Reshaping an antibody interface on a tetratricopeptide repeat protein

The target, a tetratricopeptide repeat protein from Cyanophyceae: MTRQAFEKEAEAASLIAETLDAEPTRSVLHCSAASLAIESGEFQTAERLIAITLSGNPRPEIAEELKDLFIQINLNQYLKRQGIDLDINELRELVNQ

The starting antibody Fv: VH: EVQLQQSGPELVKPGASVKISCKASGYTFTKLDMNWVKQSPEKSLEWIGEMYPGVGQITYNQNFKAKATLTVDQSSSTAYMQLKSLTSEDSAVYYCAREREMKRPTDGFALEVWGTGTTVTVSS VL: DIQMTQSPASLSASVGATVTITCRTSENILKFLAWYQQRQGKSPQLLVYAASKLADGVPSRFSGSGSGTQYSLKINSLQSEDVARYYCQHFYSYPWTFGGGTQLEIK

In silico complex, binder last:
């Protein structure tokens, strides 16, 4: 179900890929496809969709969401490489300071 | 409930400027784009532009980029549109309109909440 | 800019009738289209978004349909309070543009 939705959203993004100035729709559809890819565990695909979209001219609120998605798929791995073991409850306390 | 209260009617002379206000209530002002729309008998409805109050970024319709300036005051949850160098062609009703919150990408966009409207009359 | 051509420009129908307003677009807008109702002297109100999804509080006698370059708003069981001007608008690419409007009257 989520994978089938991902494929349909990715197809829609492909259909407007040749349109250079099809904002805001280009960014919305790529962002949707990236979010669905994350839900399906397709993290490399999600990362590529995020990068393609951010290289364009997305609306600020879409760019914010894309950056949040990028952090979401990479944060835990990055922190582990840096020797930082921070759980979700500790992170919430830091944000709410 | 969500409301967009606009400033009252304006009667102005050619060449003057006018600043229209749109006070938002009932939602988080910085989270959703505010749009401006012109309604005239000649051209019906025209989209002027949008402002994302969270960071202040604006997208203008190129036809209005020299005419309109969009601003916000986050502390008062108020959007503004200034129209300059007024002519009789600027006589219209002007609306602010807030975008619908997109919960799914297939929802696209829509102007969900419209302001009360501001009539601008440019005397000849 | 994407041109939005509404038809008819005006129409008159009896209470209880079914009417259809169409909106043709100069290019495919992928169902990123909304319909608005504007009663005399009032602000527009959202009826339909994403071509076919009803906004909150809109009676089920309203429905939207279409894809590609052709879209329709249908009003079943027309009521006297449906006297208004109806507009389509696309949200596919900047600038966003509106149709010219359709005036609906009761005869």
């Amino acid at each position: 179900m989520t994978r089938q939705a991902f494929e349909k959203e990715a197809e829609a993004a492909s259909l407007i890929a040749e349109t250079l100035d099809a904002e805001p729709t280009r960014s919305v559809l790529h962002c949707s496809a990236a979010s669905l890819a994350i839900e399906s565990g397709e993290f490399q695909t999600a990362e590529r969709l995020i990068a393609i979209t951010l290289s364009g001219n997305p609306r600020p609120e879409i760019a914010e969401e894309l950056k949040d998605l990028f952090i979401q798929i990479n944060l835990n791995q990055y922190l582990k490489r840096q020797g930082i073991d921070l759980d979700i409850n500790e992170l919430r306390e830091l944000v709410n300071q | 409930e969500v409301q967009l209260q606009q400033s009252g009617p304006e009667l102005v002379k050619p060449g003057a400027s006018v600043k229209i206000s749109c006070k938002a209530s009932g939602y988080t002002f910085t989270k959703l784009d505010m749009n401006w729309v012109k309604q005239s008998p000649e051209k019906s409805l025209e989209w002027i532009g949008e402002m994302y109050p969270g960071v202040g970024q604006i997208t203008y319709n190129q036809n209005f980029k020299a005419k309109a300036t969009l601003t916000v005051d986050q502390s008062s949850s108020t959007a503004y549109m200034q129209l300059k160098s007024l002519t009789s062609e600027d006589s219209a009703v002007y609306y602010c309109a807030r975008e619908r919150e997109m919960k799914r990408p297939t929802d696209g966009f829509a102007l969900e909440v419209w302001g009360t409207g501001t009539t601008v009359t440019v005397s000849s | 800019d994407i041109q939005m051509t509404q038809s008819p420009a005006s129409l008159s129908a009896s209470v209880g009738a079914t009417v259809t307003i169409t909106c043709r677009t100069s290019e495919n807008i992928l169902k990123f289209l909304a319909w608005y109702q504007q009663r005399q002297g009032k602000s527009p109100q959202l009826l339909v978004y994403a071509a076919s999804k009803l906004a909150d509080g809109v009676p089920s006698r309203f429905s939207g349909s279409g894809s590609g370059t052709q879209y329709s708003l249908k009003i079943n069981s027309l009521q006297s309070e449906d006297v208004a001007r109806y507009y389509c608008q696309h949200f596919y690419s900047y600038p966003w543009t509106f149709g010219g409007g359709t005036q609906l009257e009761i005869k």

Heavy and light chain residues are prefixed H: and L: and numbered sequentially along each chain, while target residues have no prefix. All structures and binding effects here were predicted from modelled interfaces, and none was measured.

The site had two neighboring parts. The light chain met the loop at A22 and E23 and the helix beginning with P24 and T25, along which CDR-H3 reached V28 and S32. The heavy chain also covered R59, P60 and E61, with H:D33, H:E50 and H:E99 forming salt bridges to R59.

Round 1 combined H:E99Q and L:W96V, which basically pushed predicted binding far downward. Glutamine removed a charge that had paired with R59, and valine replaced a broad ring that had rested on P24. The variant could not be placed reliably on the target, so neither mutation could be singled out, and the starting design stayed.

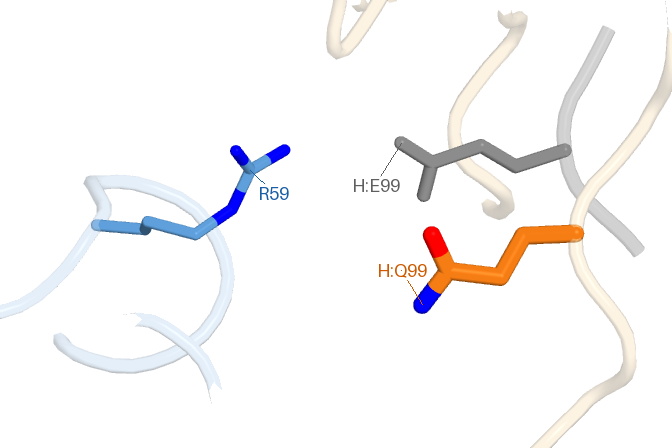
H:E99Q beside R59, with the old side chain in gray, the new one in orange and target residues in blue. Dashes in these pictures mark polar contacts in a single prediction; the discussion ignores those that don't recur across predictions.

With H:F109V and L:Y92N in round 2, the antibody was predicted to bind much less tightly. H:F109 had spanned P24, V28 and R59, and L:Y92 had lain against A22 and T25. No dependable structure emerged, but the smaller side chains plausibly left too little surface to cover these patches.

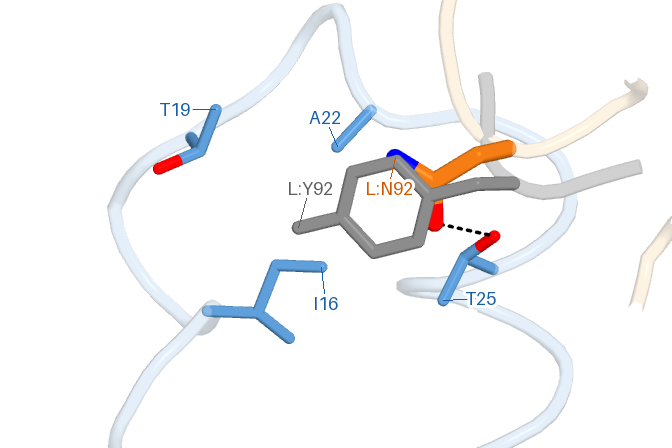
L:Y92N with I16, T19, A22 and T25.

Round 3 entered H:Y52W, H:T106S and L:F32I, and the predicted effect was strongly unfavorable. H:Y52 had touched P60 and E61 and hydrogen bonded to E64, L:F32 had met T25, and H:T106 had only grazed E9. The new arrangement was too uncertain to reveal a cause.

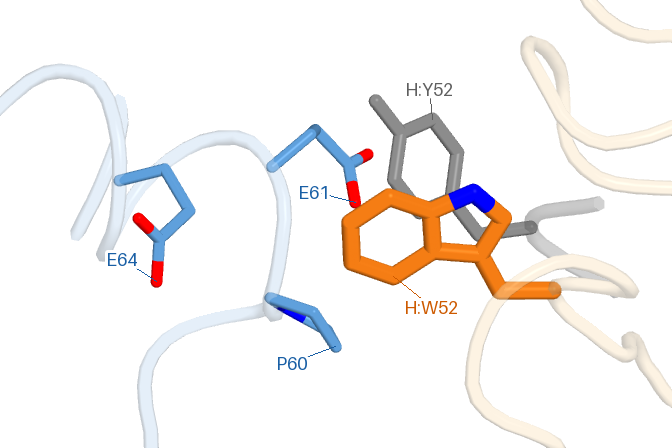
H:Y52W with P60, E61 and E64.

In round 4, H:V55L and H:F109Y pushed computed binding downward. Both added bulk at existing contacts, leucine at P60 and a hydroxyl among P24, V28 and R59. Crowding was one possibility, though the model again settled on no trustworthy placement.

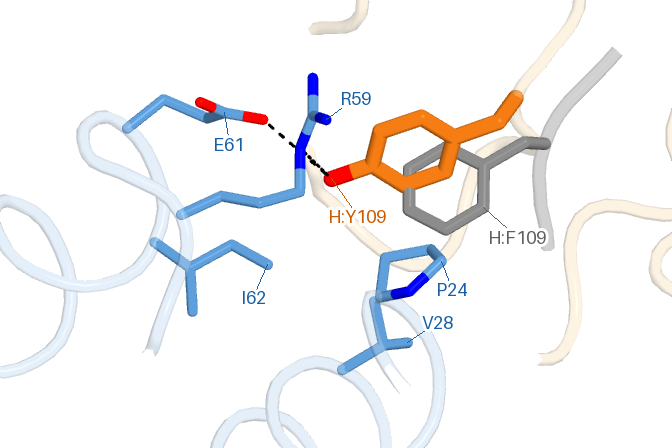
H:F109Y with P24, V28, R59, E61 and I62.

With H:D33W and L:Y92F in round 5, the antibody was predicted to bind more tightly. The aspartate had paired with R59 but also sat near the like charge of E61. Tryptophan instead lay across R59, P60 and E61 and hydrogen bonded to E61, probably relieving repulsion while burying more surface. L:F92 kept the backbone hydrogen bonding to T25 and added L20, and L:F32 reached L29. Both mutations were carried forward as the best design so far.

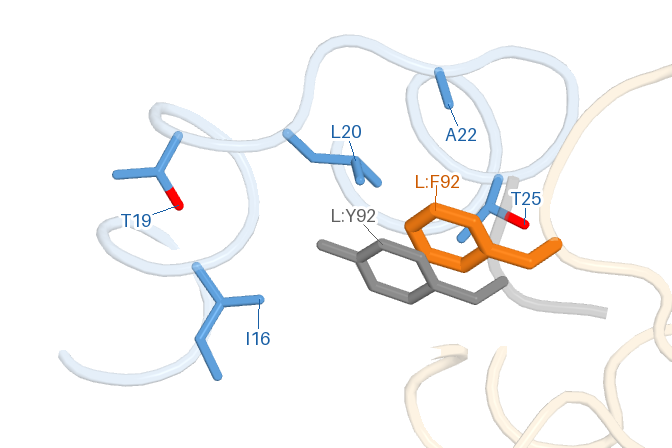
L:Y92F with I16, T19, L20, A22 and T25.

Round 6 entered H:M102W, H:F109W and L:F32I, with an unfavorable predicted effect relative to that design. H:W102 left V28 for E61 and I62, H:W109 touched the same residues as the phenylalanine had, and L:I32 kept T25 but lost L29. Larger rings evidently did not guarantee a better fit, and the set was dropped.

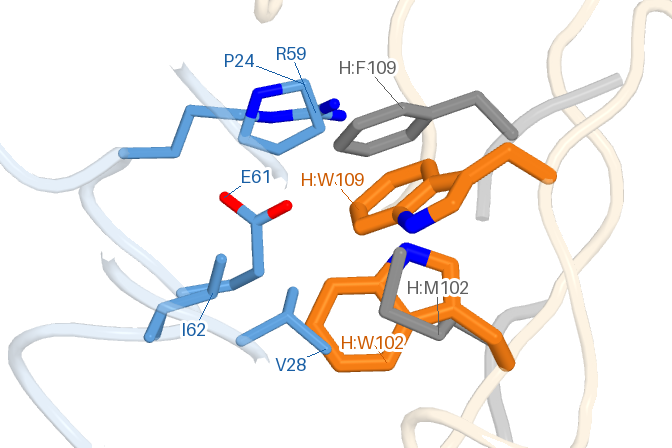
H:F109W and H:M102W with P24, V28, R59, E61 and I62.

In round 7, H:Y52G, H:F109P and L:F32W lowered predicted binding. Glycine gave up the contact with P60, and proline retained P24 but reached neither V28 nor R59. L:W32 merely preserved T25 and L29. Lost heavy chain packing was a likely cost, and none of the three was kept.

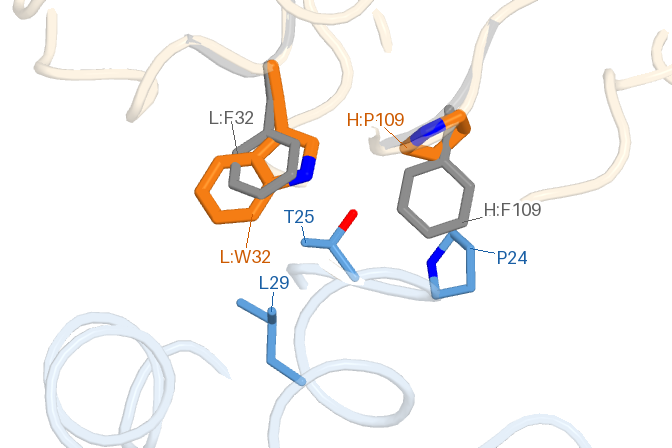
L:F32W and H:F109P with P24, T25 and L29, the old binder overlaid on the new pose.

With H:W33Y and H:E99Y in round 8, the antibody was expected to bind far less tightly. The pair replaced both the indole covering R59 through E61 and an acidic partner of R59. Two tyrosines may have fitted poorly around that arginine, but there was no reliable structure to check.

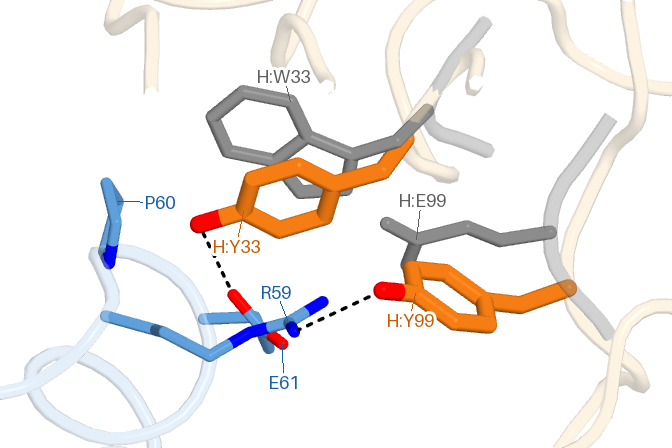
H:W33Y and H:E99Y with R59, P60 and E61.

Round 9 entered H:E50D, L:F92V and L:Y94M, and the computed effect was unfavorable. The shorter H:D50 still formed its salt bridge to R59. However, L:V92 and L:M94 only brushed the target, where the rings had packed along L20 to T25 and their backbones had hydrogen bonded to T25 and E23. This suggested that aromatic side chains helped seat CDR-L3. The round 5 design stayed.

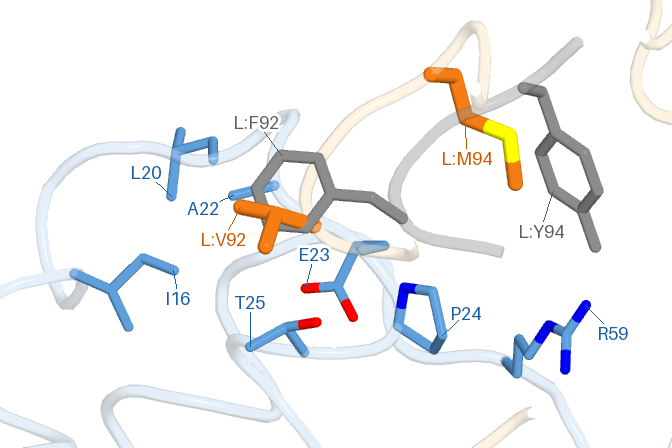
L:F92V and L:Y94M with I16, L20, A22, E23, P24, T25 and R59.

In round 10, H:M102Y and L:F32Q pushed predicted binding upward. The methionine had touched V28, whereas tyrosine packed against E61 and hydrogen bonded to it. H:P105 shifted from S32 to I62, and L:Y94 gained a hydrogen bond to R59. Glutamine gave up T25 and L29, so the contacts did not show how it might help. The pair was carried forward together as the best design so far.

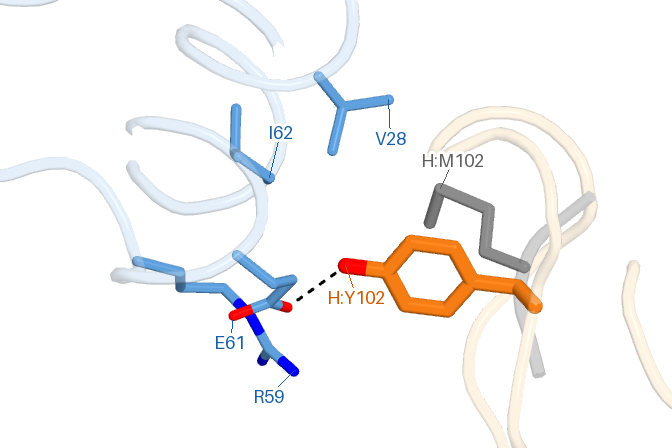
H:M102Y with V28, R59, E61 and I62.

With H:F109L, L:F92M and L:S93A in round 11, the antibody appeared in the model to bind less tightly. Leucine held P24 but lost V28 and R59, as proline had. L:M92 retained T25 and L:A93 met A22, while L:Y94 lost P24 and moved its backbone hydrogen bond from E23 to D21. Aliphatic side chains seemed poor substitutes for the rings, and the set was discarded.

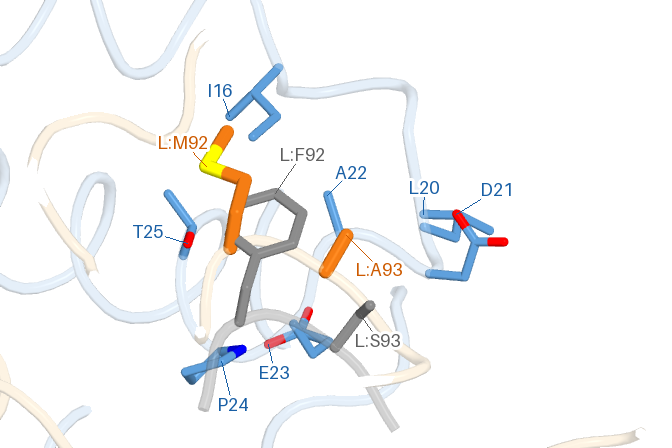
L:F92M and L:S93A with I16, L20, D21, A22, E23, P24 and T25.

Round 12 entered H:E99L and L:F92Y, with a roughly neutral predicted effect, so neither was adopted. Leucine gave up the R59 salt bridge but also removed a like charge near E61. Tyrosine reached L20 and A22, which L:F92 had ceased to cover after round 10. Gains and losses may have cancelled, and that salt bridge was evidently not indispensable here.

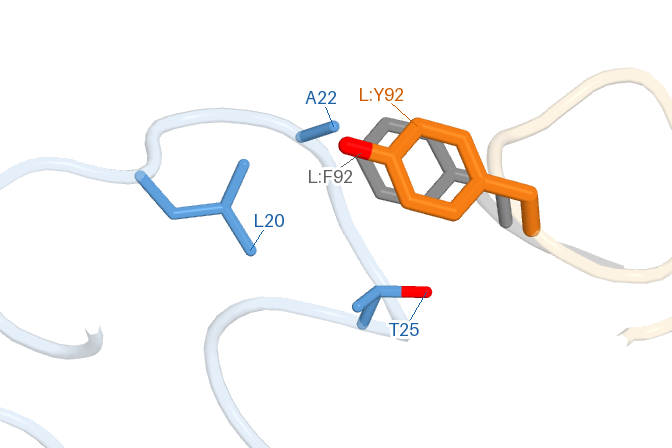
L:F92Y with L20, A22 and T25.

In round 13, H:R104Y, H:T106F and L:F92Y raised predicted binding. The arginine had made no lasting contact, but H:Y104 lay against V28, C31, S32 and E65. H:F106 turned a glancing contact into packing on V28 and a backbone hydrogen bond to S32. H:Y102 also reached V28, H:P105 moved to L36, and L:Y92 again covered L20 and A22. Broader burial of the helix face probably helped, though no mutation was isolated. All three joined the best design so far.

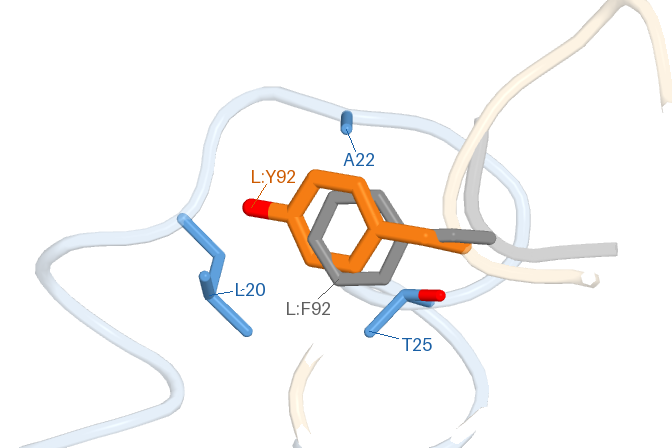
L:F92Y with L20, A22 and T25.

With H:W33T and L:Q32F in round 14, the antibody was predicted to bind much less tightly, and the pair was rejected. Threonine scarcely reached R59 and E61, giving up the indole's packing and hydrogen bond, and H:Y104 lost V28. L:F32 regained T25. The stripped cover over R59 through E61 was the likelier cause.

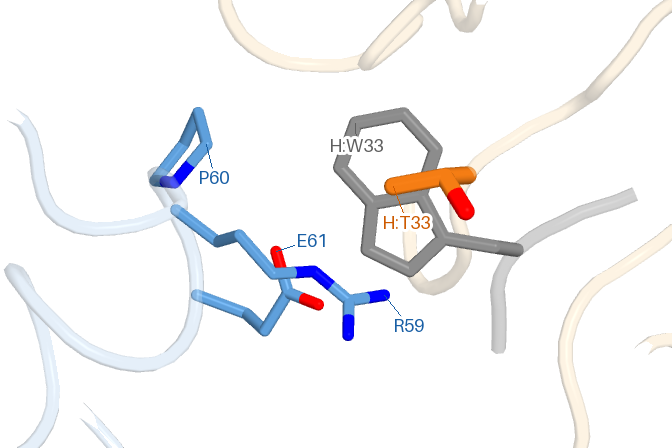
H:W33T with R59, P60 and E61.

Round 15 entered H:Y52S, L:Q32F and L:F91Q, and the predicted effect was unfavorable. Serine lost P60 and E61, which apparently outweighed L:F32 touching T25 and L29 and L:Q91 adding a backbone hydrogen bond to T25. Since L:Q32F had now appeared in two declines, it could also have contributed. None was kept.

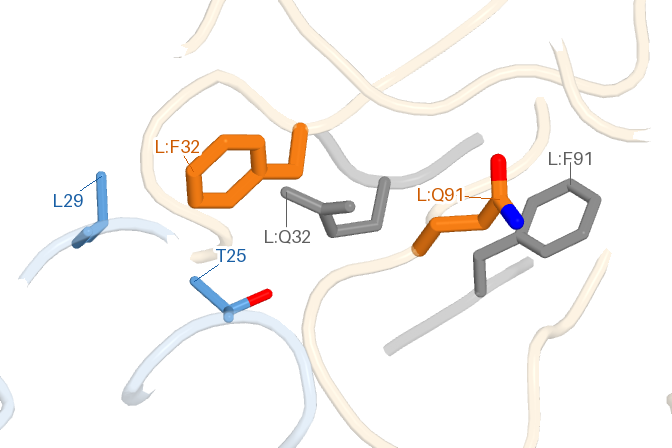
L:Q32F and L:F91Q with T25 and L29.

In round 16, H:Y102F and L:I29V basically left computed binding where it was, and were not adopted. Phenylalanine kept the packing on V28 and E61 without the hydrogen bond, and neither residue at L:29 held on to the target. The ring at H:102 therefore seemed to matter more than its hydroxyl.

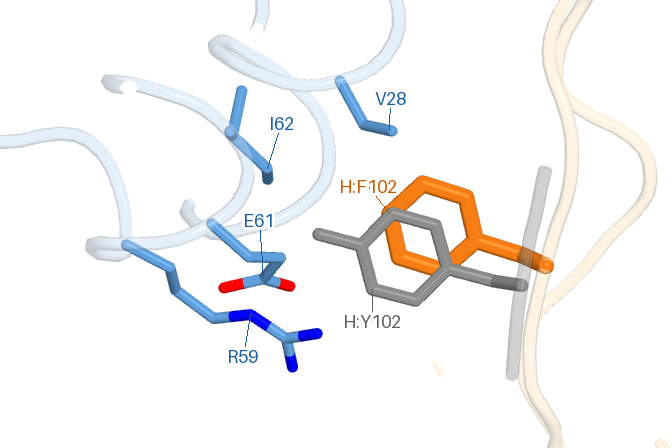
H:Y102F with V28, R59, E61 and I62.

The overall best was the round 13 design, carrying H:D33W, H:M102Y, H:R104Y, H:T106F and L:F32Q, with L:92 back at its original tyrosine. It was predicted to bind far better than the start, with moderate confidence in the modelled interface.

Its sequence: VH: EVQLQQSGPELVKPGASVKISCKASGYTFTKLWMNWVKQSPEKSLEWIGEMYPGVGQITYNQNFKAKATLTVDQSSSTAYMQLKSLTSEDSAVYYCAREREYKYPFDGFALEVWGTGTTVTVSS VL: DIQMTQSPASLSASVGATVTITCRTSENILKQLAWYQQRQGKSPQLLVYAASKLADGVPSRFSGSGSGTQYSLKINSLQSEDVARYYCQHFYSYPWTFGGGTQLEIK

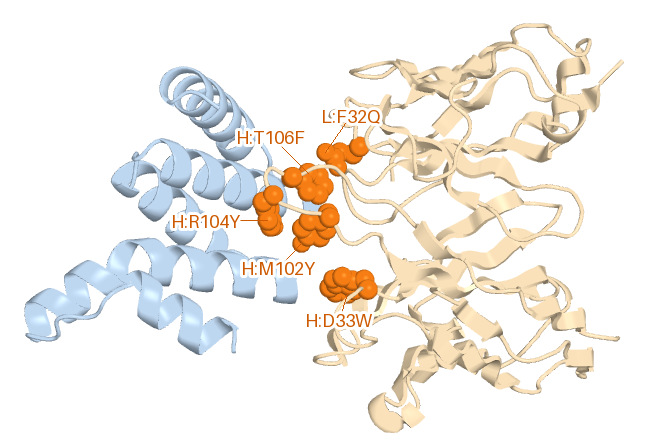
The whole final complex, with the target in pale blue, the binder in pale orange and side chains that differ from the start as orange spheres.

For this target, the predictions favored broad aromatic coverage. Over R59, P60 and E61, that meant tryptophan at H:33 and tyrosine at H:52, with an acidic H:50 paired to R59 and the charge at H:99 more negotiable. Along the helix, they favored tyrosine or phenylalanine at H:102, tyrosine at H:104 and phenylalanine at H:106, all gathered around V28. H:109 did best as phenylalanine, bridging P24, V28 and R59, and every variant that replaced it fared worse. From L20 to T25, they favored tyrosine or phenylalanine at L:92, with L:Y94 and L:W96 retained, while L:32 could be a polar glutamine with little contact.

The predictions argued against shrinking the rings at H:33, H:52, H:109, L:92 and L:94, and gave no support to enlarging those at H:52 or H:109. Because mutations were always tested in groups, each preference at a single position remains an inference.